# A nanobody against the face of a helix-turn-helix protein

Our target was a helix-turn-helix protein, and the surface the nanobody covered ran across its helices and the loops beside them. Leucine, isoleucine and aromatic side chains lay there among asparagines, aspartates and lysines, so a binder had both greasy and polar ground to match.

Target sequence: MSNFGDRLRELRKLNKITQKQLSIDIHISERGVQSYESNEKKPGLDVLIALSDYFNVSLDYLAGLSDNPKINK

Starting nanobody: EVQLVESGGGLVQAGGSLRLFCAASGFTFIFLKIAWLRQAPGKRREWVALIASEDNTEYADSVKDRFTISRDNAKNTVSLQMNSLKPEDTAIYFCARKFMSSYNLWGQGTQVTVSS

Backbone model:
């Protein structure tokens, strides 16, 4: 059961955004997005924060520590 | 390919109401943060309202209690209900997708003119 890569792909597809468009929007390479979604690479903190902000979901959700995507205040 | 398109602008008398719409194409608004901003002639663009979720909305002090931002996920739109309009609300209104401390996708804007 993959946590980060599978959740990233799910969020992207839910919003109907291509890997290319996501890479443009958060300023990383398209290959980087592909590598994250395939679980080939783990994101650094900066990328993880960017994804959390972009999709408006909690870091715990992206990391697989919670099934609740809502951001804690 | 991805776009935001505003509509609903026009001419209205002071005290009147207008409803603006922001439609997305090429993506959906689910979870995404959407804002309204406005720019009056000769002025800097100013933030008006933000919706992050159904129960997480924010407003500039100048429009609080007069404007309401809402989201319709079924129609993939965000709207801005503007009541008790004043001449100083005259501006081009833009919707934008918020990313970090800035905006990474903008509509072309819709003109709102409030006559006295």

Every structure and binding effect described here was predicted by computer, and none was measured in a laboratory. At each step a script mutated the current lead, meaning the best design so far, and the variant was compared with it.

## L32I and D55T

The first step paired L32I in CDR1 with D55T in CDR2, and the variant came out behind in the prediction. The binder's Leu32 had rested against target Asn15, Tyr54 and Phe55, while its Asp55 formed a salt bridge with target Lys70. The variant had no reliable placement, and either the altered branching or the lost charge could have been responsible.

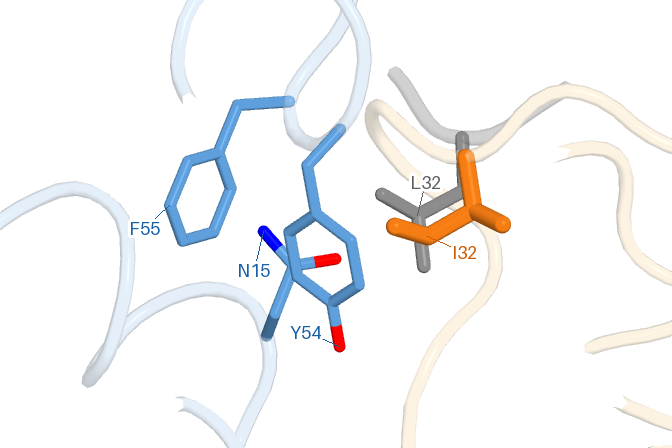
L32I near target Asn15, Tyr54 and Phe55, with the old side chain gray, the new one orange and target residues blue. Dashes in these pictures mark polar contacts in a single prediction; the description keeps to bonds found in a majority of the models.

## R97K

R97K, in CDR3, came out far behind in the prediction. Arg97 had made a salt bridge with target Asp25, and with lysine the complex became uncertain. The charge was unchanged, so arginine's reach and broad hydrogen-bonding tip probably mattered.

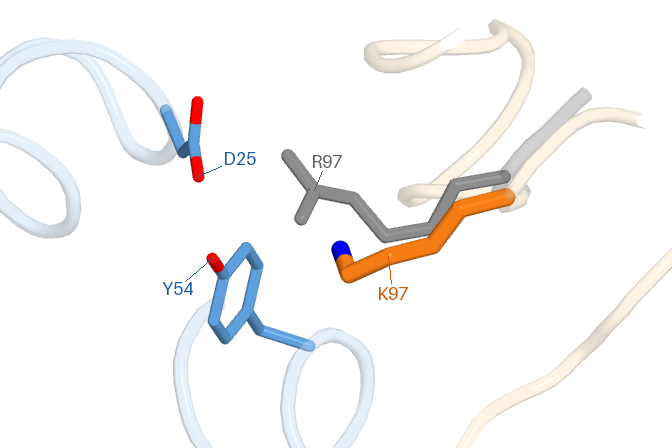
R97K beside target Asp25 and Tyr54.

## N104K

The prediction put N104K, also in CDR3, far behind. Asn104 had only grazed target Asp25 and Tyr54, and the variant could not be placed with confidence. Such light contact explained little, although a long cation may have been unwelcome near the binder's own Arg97.

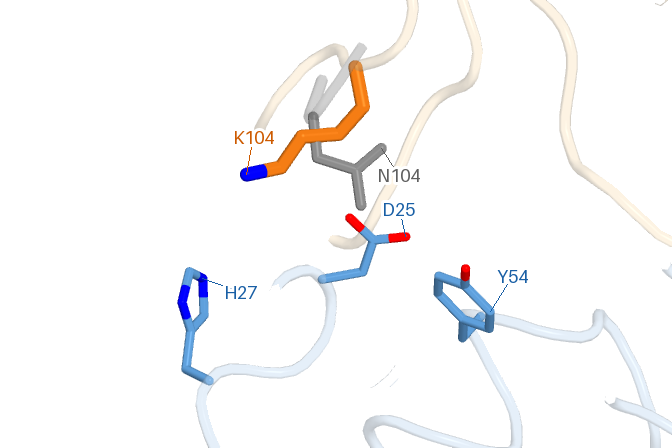
N104K with target Asp25, His27 and Tyr54.

## F31Y and M100L

Together, F31Y in CDR1 and M100L in CDR3 came out behind in the prediction. Phe31 had leaned on target Leu11 and Leu14, while Met100 lay against target Asp53 and hydrogen-bonded to it through its own backbone. No dependable structure emerged, and the effects of the added hydroxyl and the branched leucine could not be separated.

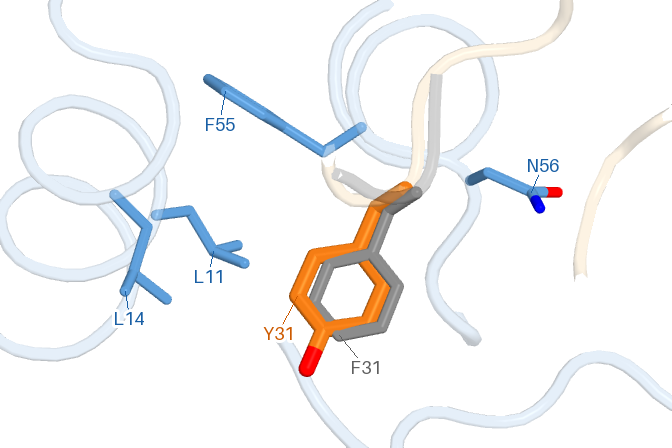
F31Y near target Leu11, Leu14, Phe55 and Asn56.

## M100R

With M100R, the design fell behind in the prediction. Since Met100 sat against target Asp53, we might have expected arginine to gain a salt bridge, but the binding geometry was left unresolved. Perhaps methionine's fit counted for more there than a complementary charge.

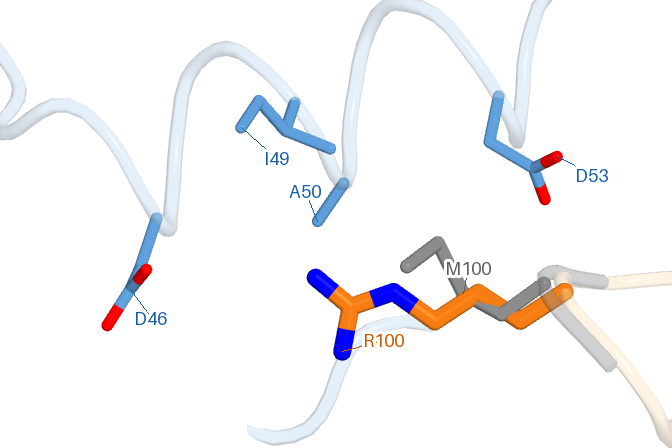
M100R among target Asp46, Ile49, Ala50 and Asp53.

## F31N

F31N came out ahead in the prediction and replaced the starting design as the current lead. The ring's packing against target Leu11 and Leu14 disappeared, and the backbone of Asn31 formed a hydrogen bond to target Asn56. Because that bond came from the main chain, the small, neutral side chain may have helped by letting CDR1 settle differently.

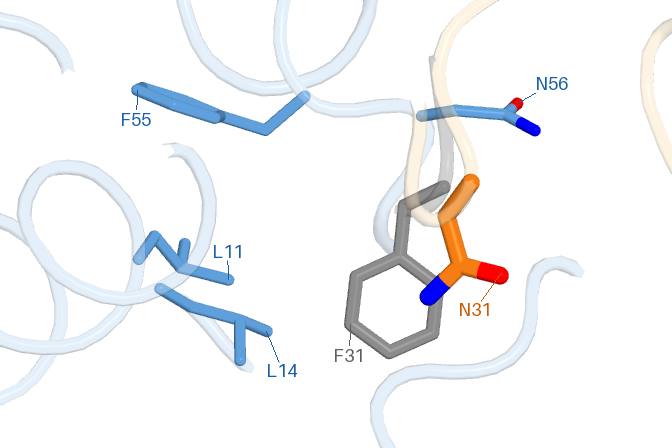
F31N with target Leu11, Leu14, Phe55 and Asn56.

## T28L

Next came T28L in CDR1, which moved ahead in the prediction and was kept alongside F31N. Threonine's hydrogen bond to the backbone of target Leu14 was lost. Leu28 preserved the main-chain bonding to target Asn15 and the contact with Lys16, and now also packed against Asn15. That extra packing apparently outweighed the hydroxyl.

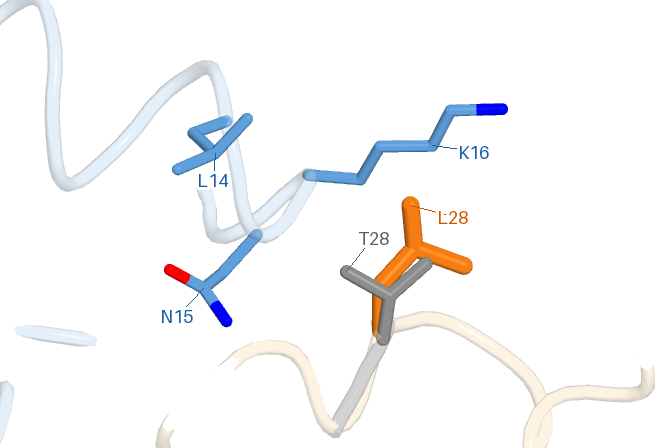
T28L beside target Leu14, Asn15 and Lys16.

## F29I and A52V

The pair F29I in CDR1 and A52V in CDR2 came out ahead in the prediction, and both joined the current lead. Binder residue 29 still only brushed target Asn15, and binder residue 52 kept its backbone hydrogen bond to target Asn56. The contacts did not explain the gain, and neither mutation could be credited alone.

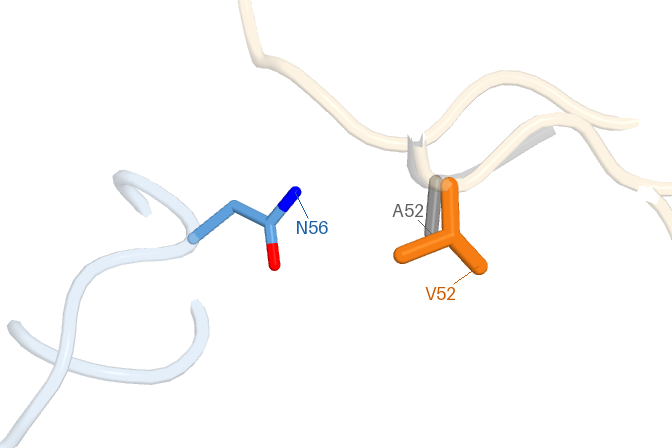
A52V next to target Asn56.

## F27I

F27I, in CDR1, left the design far behind in the prediction. Phe27 had made only glancing contact with target Asn15, Lys16 and Ile17, yet the variant found no convincing position on the target. The ring may have supported the shape of the loop itself.

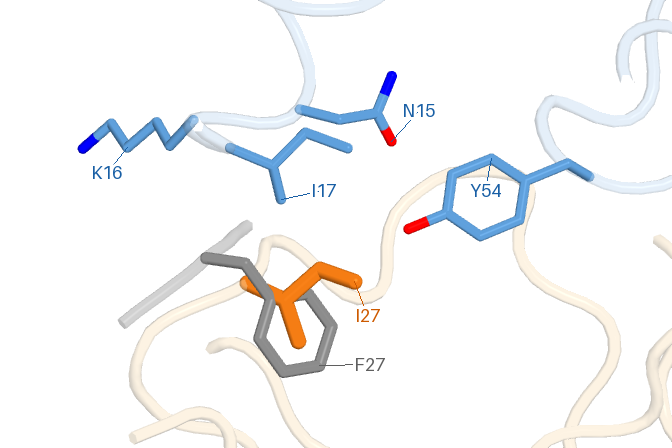
F27I near target Asn15, Lys16, Ile17 and Tyr54.

## N31E

Back at binder position 31, N31E came out far behind in the prediction. Asn31 had bonded to target Asn56 through its backbone, and the new model was too uncertain to show whether that survived. A longer, charged side chain may have disturbed the loop's arrangement.

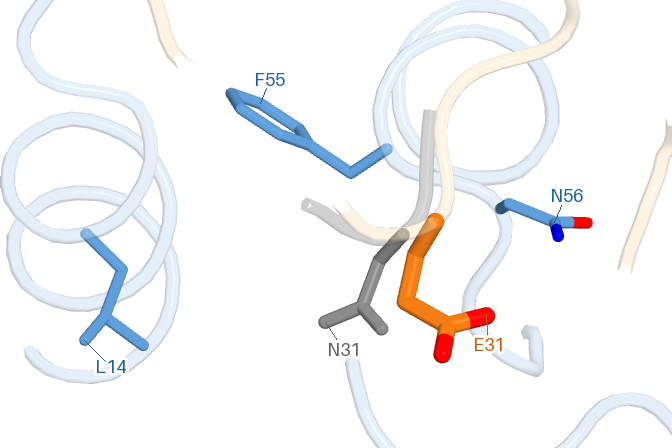
N31E with target Leu14, Phe55 and Asn56.

## F99V

In CDR3, F99V landed far behind in the prediction. Phe99 had spanned target Ile26, Ala50 and Tyr54, whereas valine reached only Tyr54. The binder's Lys33 stopped packing against target Asp53 and Asn56, and its Arg97 traded the salt bridge with target Asp25 for hydrogen bonds to Tyr54. Shrinking this hydrophobic anchor seemed to shift the wider interface.

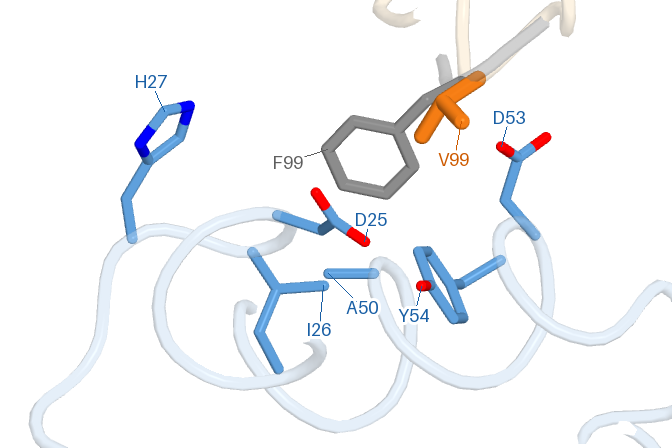
F99V among target Asp25, Ile26, His27, Ala50, Asp53 and Tyr54.

## L28P and K33Q

The CDR1 mutations L28P and K33Q together came out far behind in the prediction, with no trustworthy complex. Leu28 had bonded to target Asn15 through its backbone, and proline lacks a backbone amide hydrogen. Lys33 had packed against target Asp53 and Asn56 and formed a salt bridge with Asp53, which neutral glutamine could not replace. Either change might have done the damage.

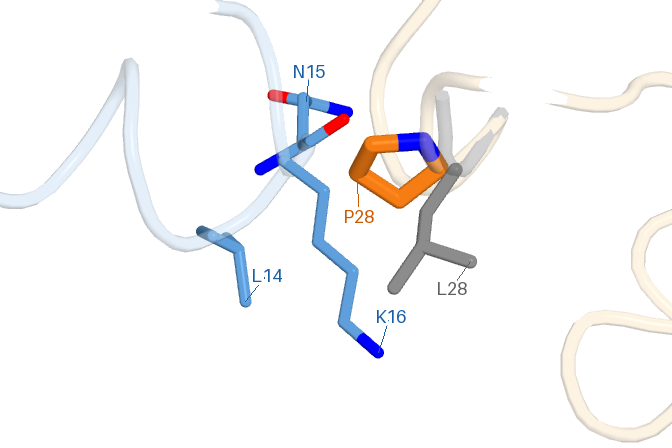
L28P, laid onto the earlier design's pose, with target Leu14, Asn15 and Lys16.

## L32F

The prediction placed L32F far behind the current lead. Leu32 had nestled against target Asn15 and Phe55, and the variant's binding mode was unclear. A rigid ring may have been a poor match for a space that suited leucine's shape.

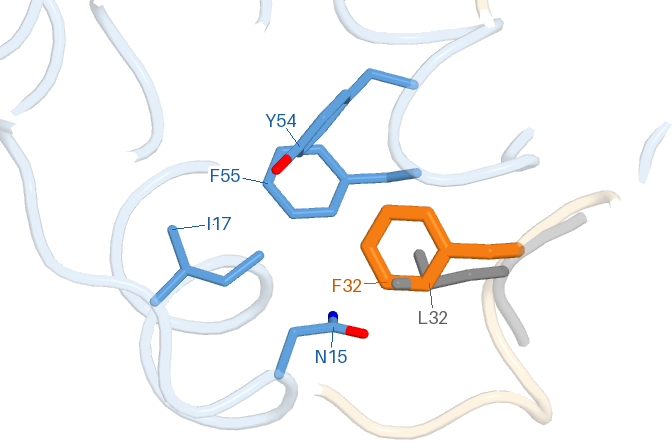
L32F near target Asn15, Ile17, Tyr54 and Phe55.

## F99V and M100G

Combining F99V with M100G gave a design that came out far behind in the prediction. Phe99 had covered target Ile26, Ala50 and Tyr54, with Met100 against target Ile49 and Asp53. No reliable arrangement replaced those contacts. Valine alone had already been costly, so glycine's share remained unknown.

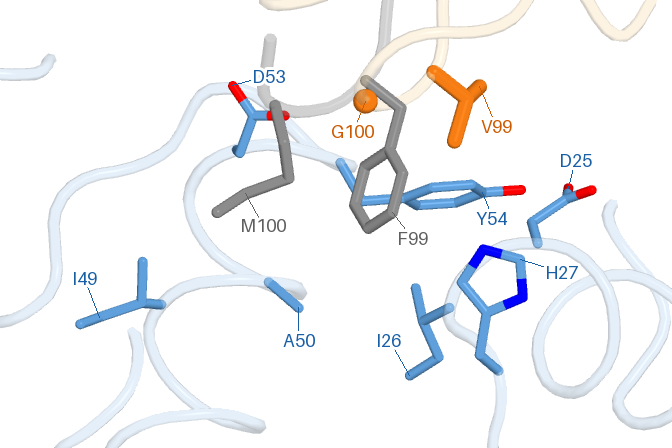
F99V and M100G with target Asp25, Ile26, His27, Ile49, Ala50, Asp53 and Tyr54.

## N31Y

N31Y returned a ring to binder position 31 and came out far behind in the prediction. Tyr31 packed against target Leu14, but the backbone bond to target Asn56 vanished. The binder's Leu28 and Ile30 both lost backbone hydrogen bonding to target Asn15, and Ile30 lost its contact with Leu14. The ring appeared to gain its place at its neighbours' expense.

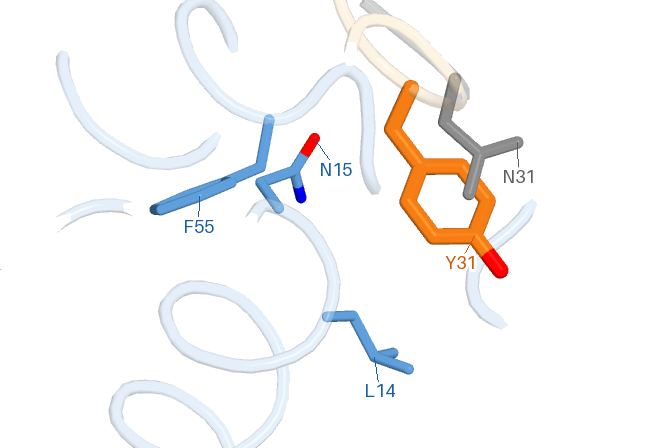
N31Y beside target Leu14, Asn15 and Phe55.

## F99I

With F99I, the nanobody came out behind in the prediction. Isoleucine touched target Asp25 and Tyr54 but gave up Ile26 and Ala50. On the binder, Arg97 lost its salt bridge, Lys33 its packing against target Asn56, and Met100 its contact with target Ile49. New hydrogen bonds, from Arg97 to target Tyr54 and from Asn104 to target Asp25, apparently did not compensate.

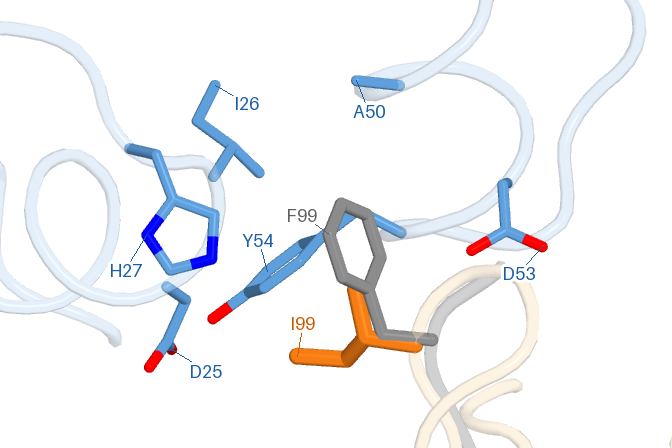
F99I among target Asp25, Ile26, His27, Ala50, Asp53 and Tyr54.

## F27V and M100A

F27V and M100A, made together, fell far behind in the prediction, and the model offered no firm placement. The pair removed both the CDR1 ring that had skimmed target Asn15, Lys16 and Ile17 and the CDR3 side chain lying against target Ile49 and Asp53. Loop support, packing or both may have suffered.

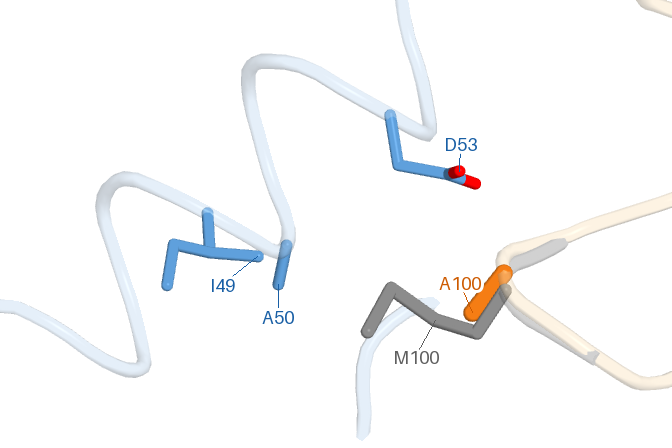
M100A, laid onto the earlier design's pose, with target Ile49, Ala50 and Asp53.

## F27Y

F27Y came out behind in the prediction. Tyr27 packed against target Ile17, which phenylalanine had hardly reached, and the binder's Arg97 gained a hydrogen bond to target Tyr54. These added contacts did not explain the setback. It was milder than with isoleucine, however, which fitted a structural role for the ring.

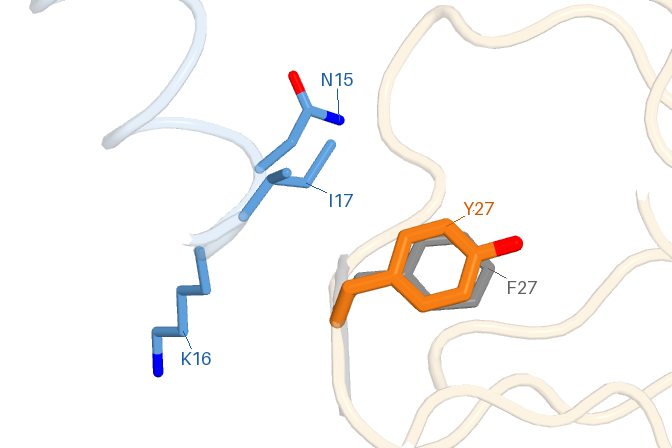
F27Y near target Asn15, Lys16 and Ile17.

## The design with T28L, F29I, F31N and A52V

The best design overall carried T28L, F29I, F31N and A52V. It came out far ahead of the start in the prediction, with a confidently modelled interface.

Final sequence: EVQLVESGGGLVQAGGSLRLFCAASGFLIINLKIAWLRQAPGKRREWVALIVSEDNTEYADSVKDRFTISRDNAKNTVSLQMNSLKPEDTAIYFCARKFMSSYNLWGQGTQVTVSS

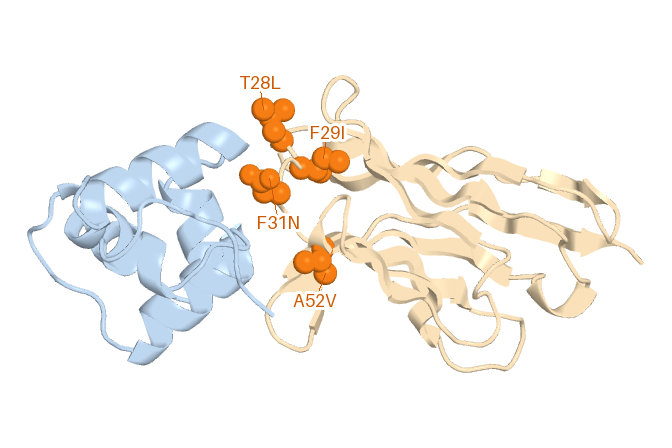
The whole final complex, with the target pale blue, the binder pale orange and side chains that differ from the start as orange spheres.

So what did this target want from a binder? In CDR3, the predictions favored phenylalanine at 99 to span target Ile26, Ala50 and Tyr54, and arginine at 97 to pair with target Asp25. They preferred methionine to arginine at 100, against target Ile49 and Asp53, and asparagine to lysine at 104, where the final design bonded to the backbone of target Asp25.

In CDR1, they favored a loop whose backbone could hydrogen-bond to target Asn15 and Asn56, with leucine at 28 and a small, neutral asparagine at 31. The binder's Ile30 covered target Leu14, its Leu32 fitted against target Asn15 and Phe55, and its Lys33 paired with target Asp53, although Ile30 was never mutated and Lys33 never alone. Ile29 and Val52 were supported only as a pair.

The changes to avoid, according to the predictions, were smaller branched side chains at binder position 99, lysine at 97 or 104, a ring at 31 or 32, and glutamate at 31. They also favored leaving Phe27 in place, however little of the target it touched.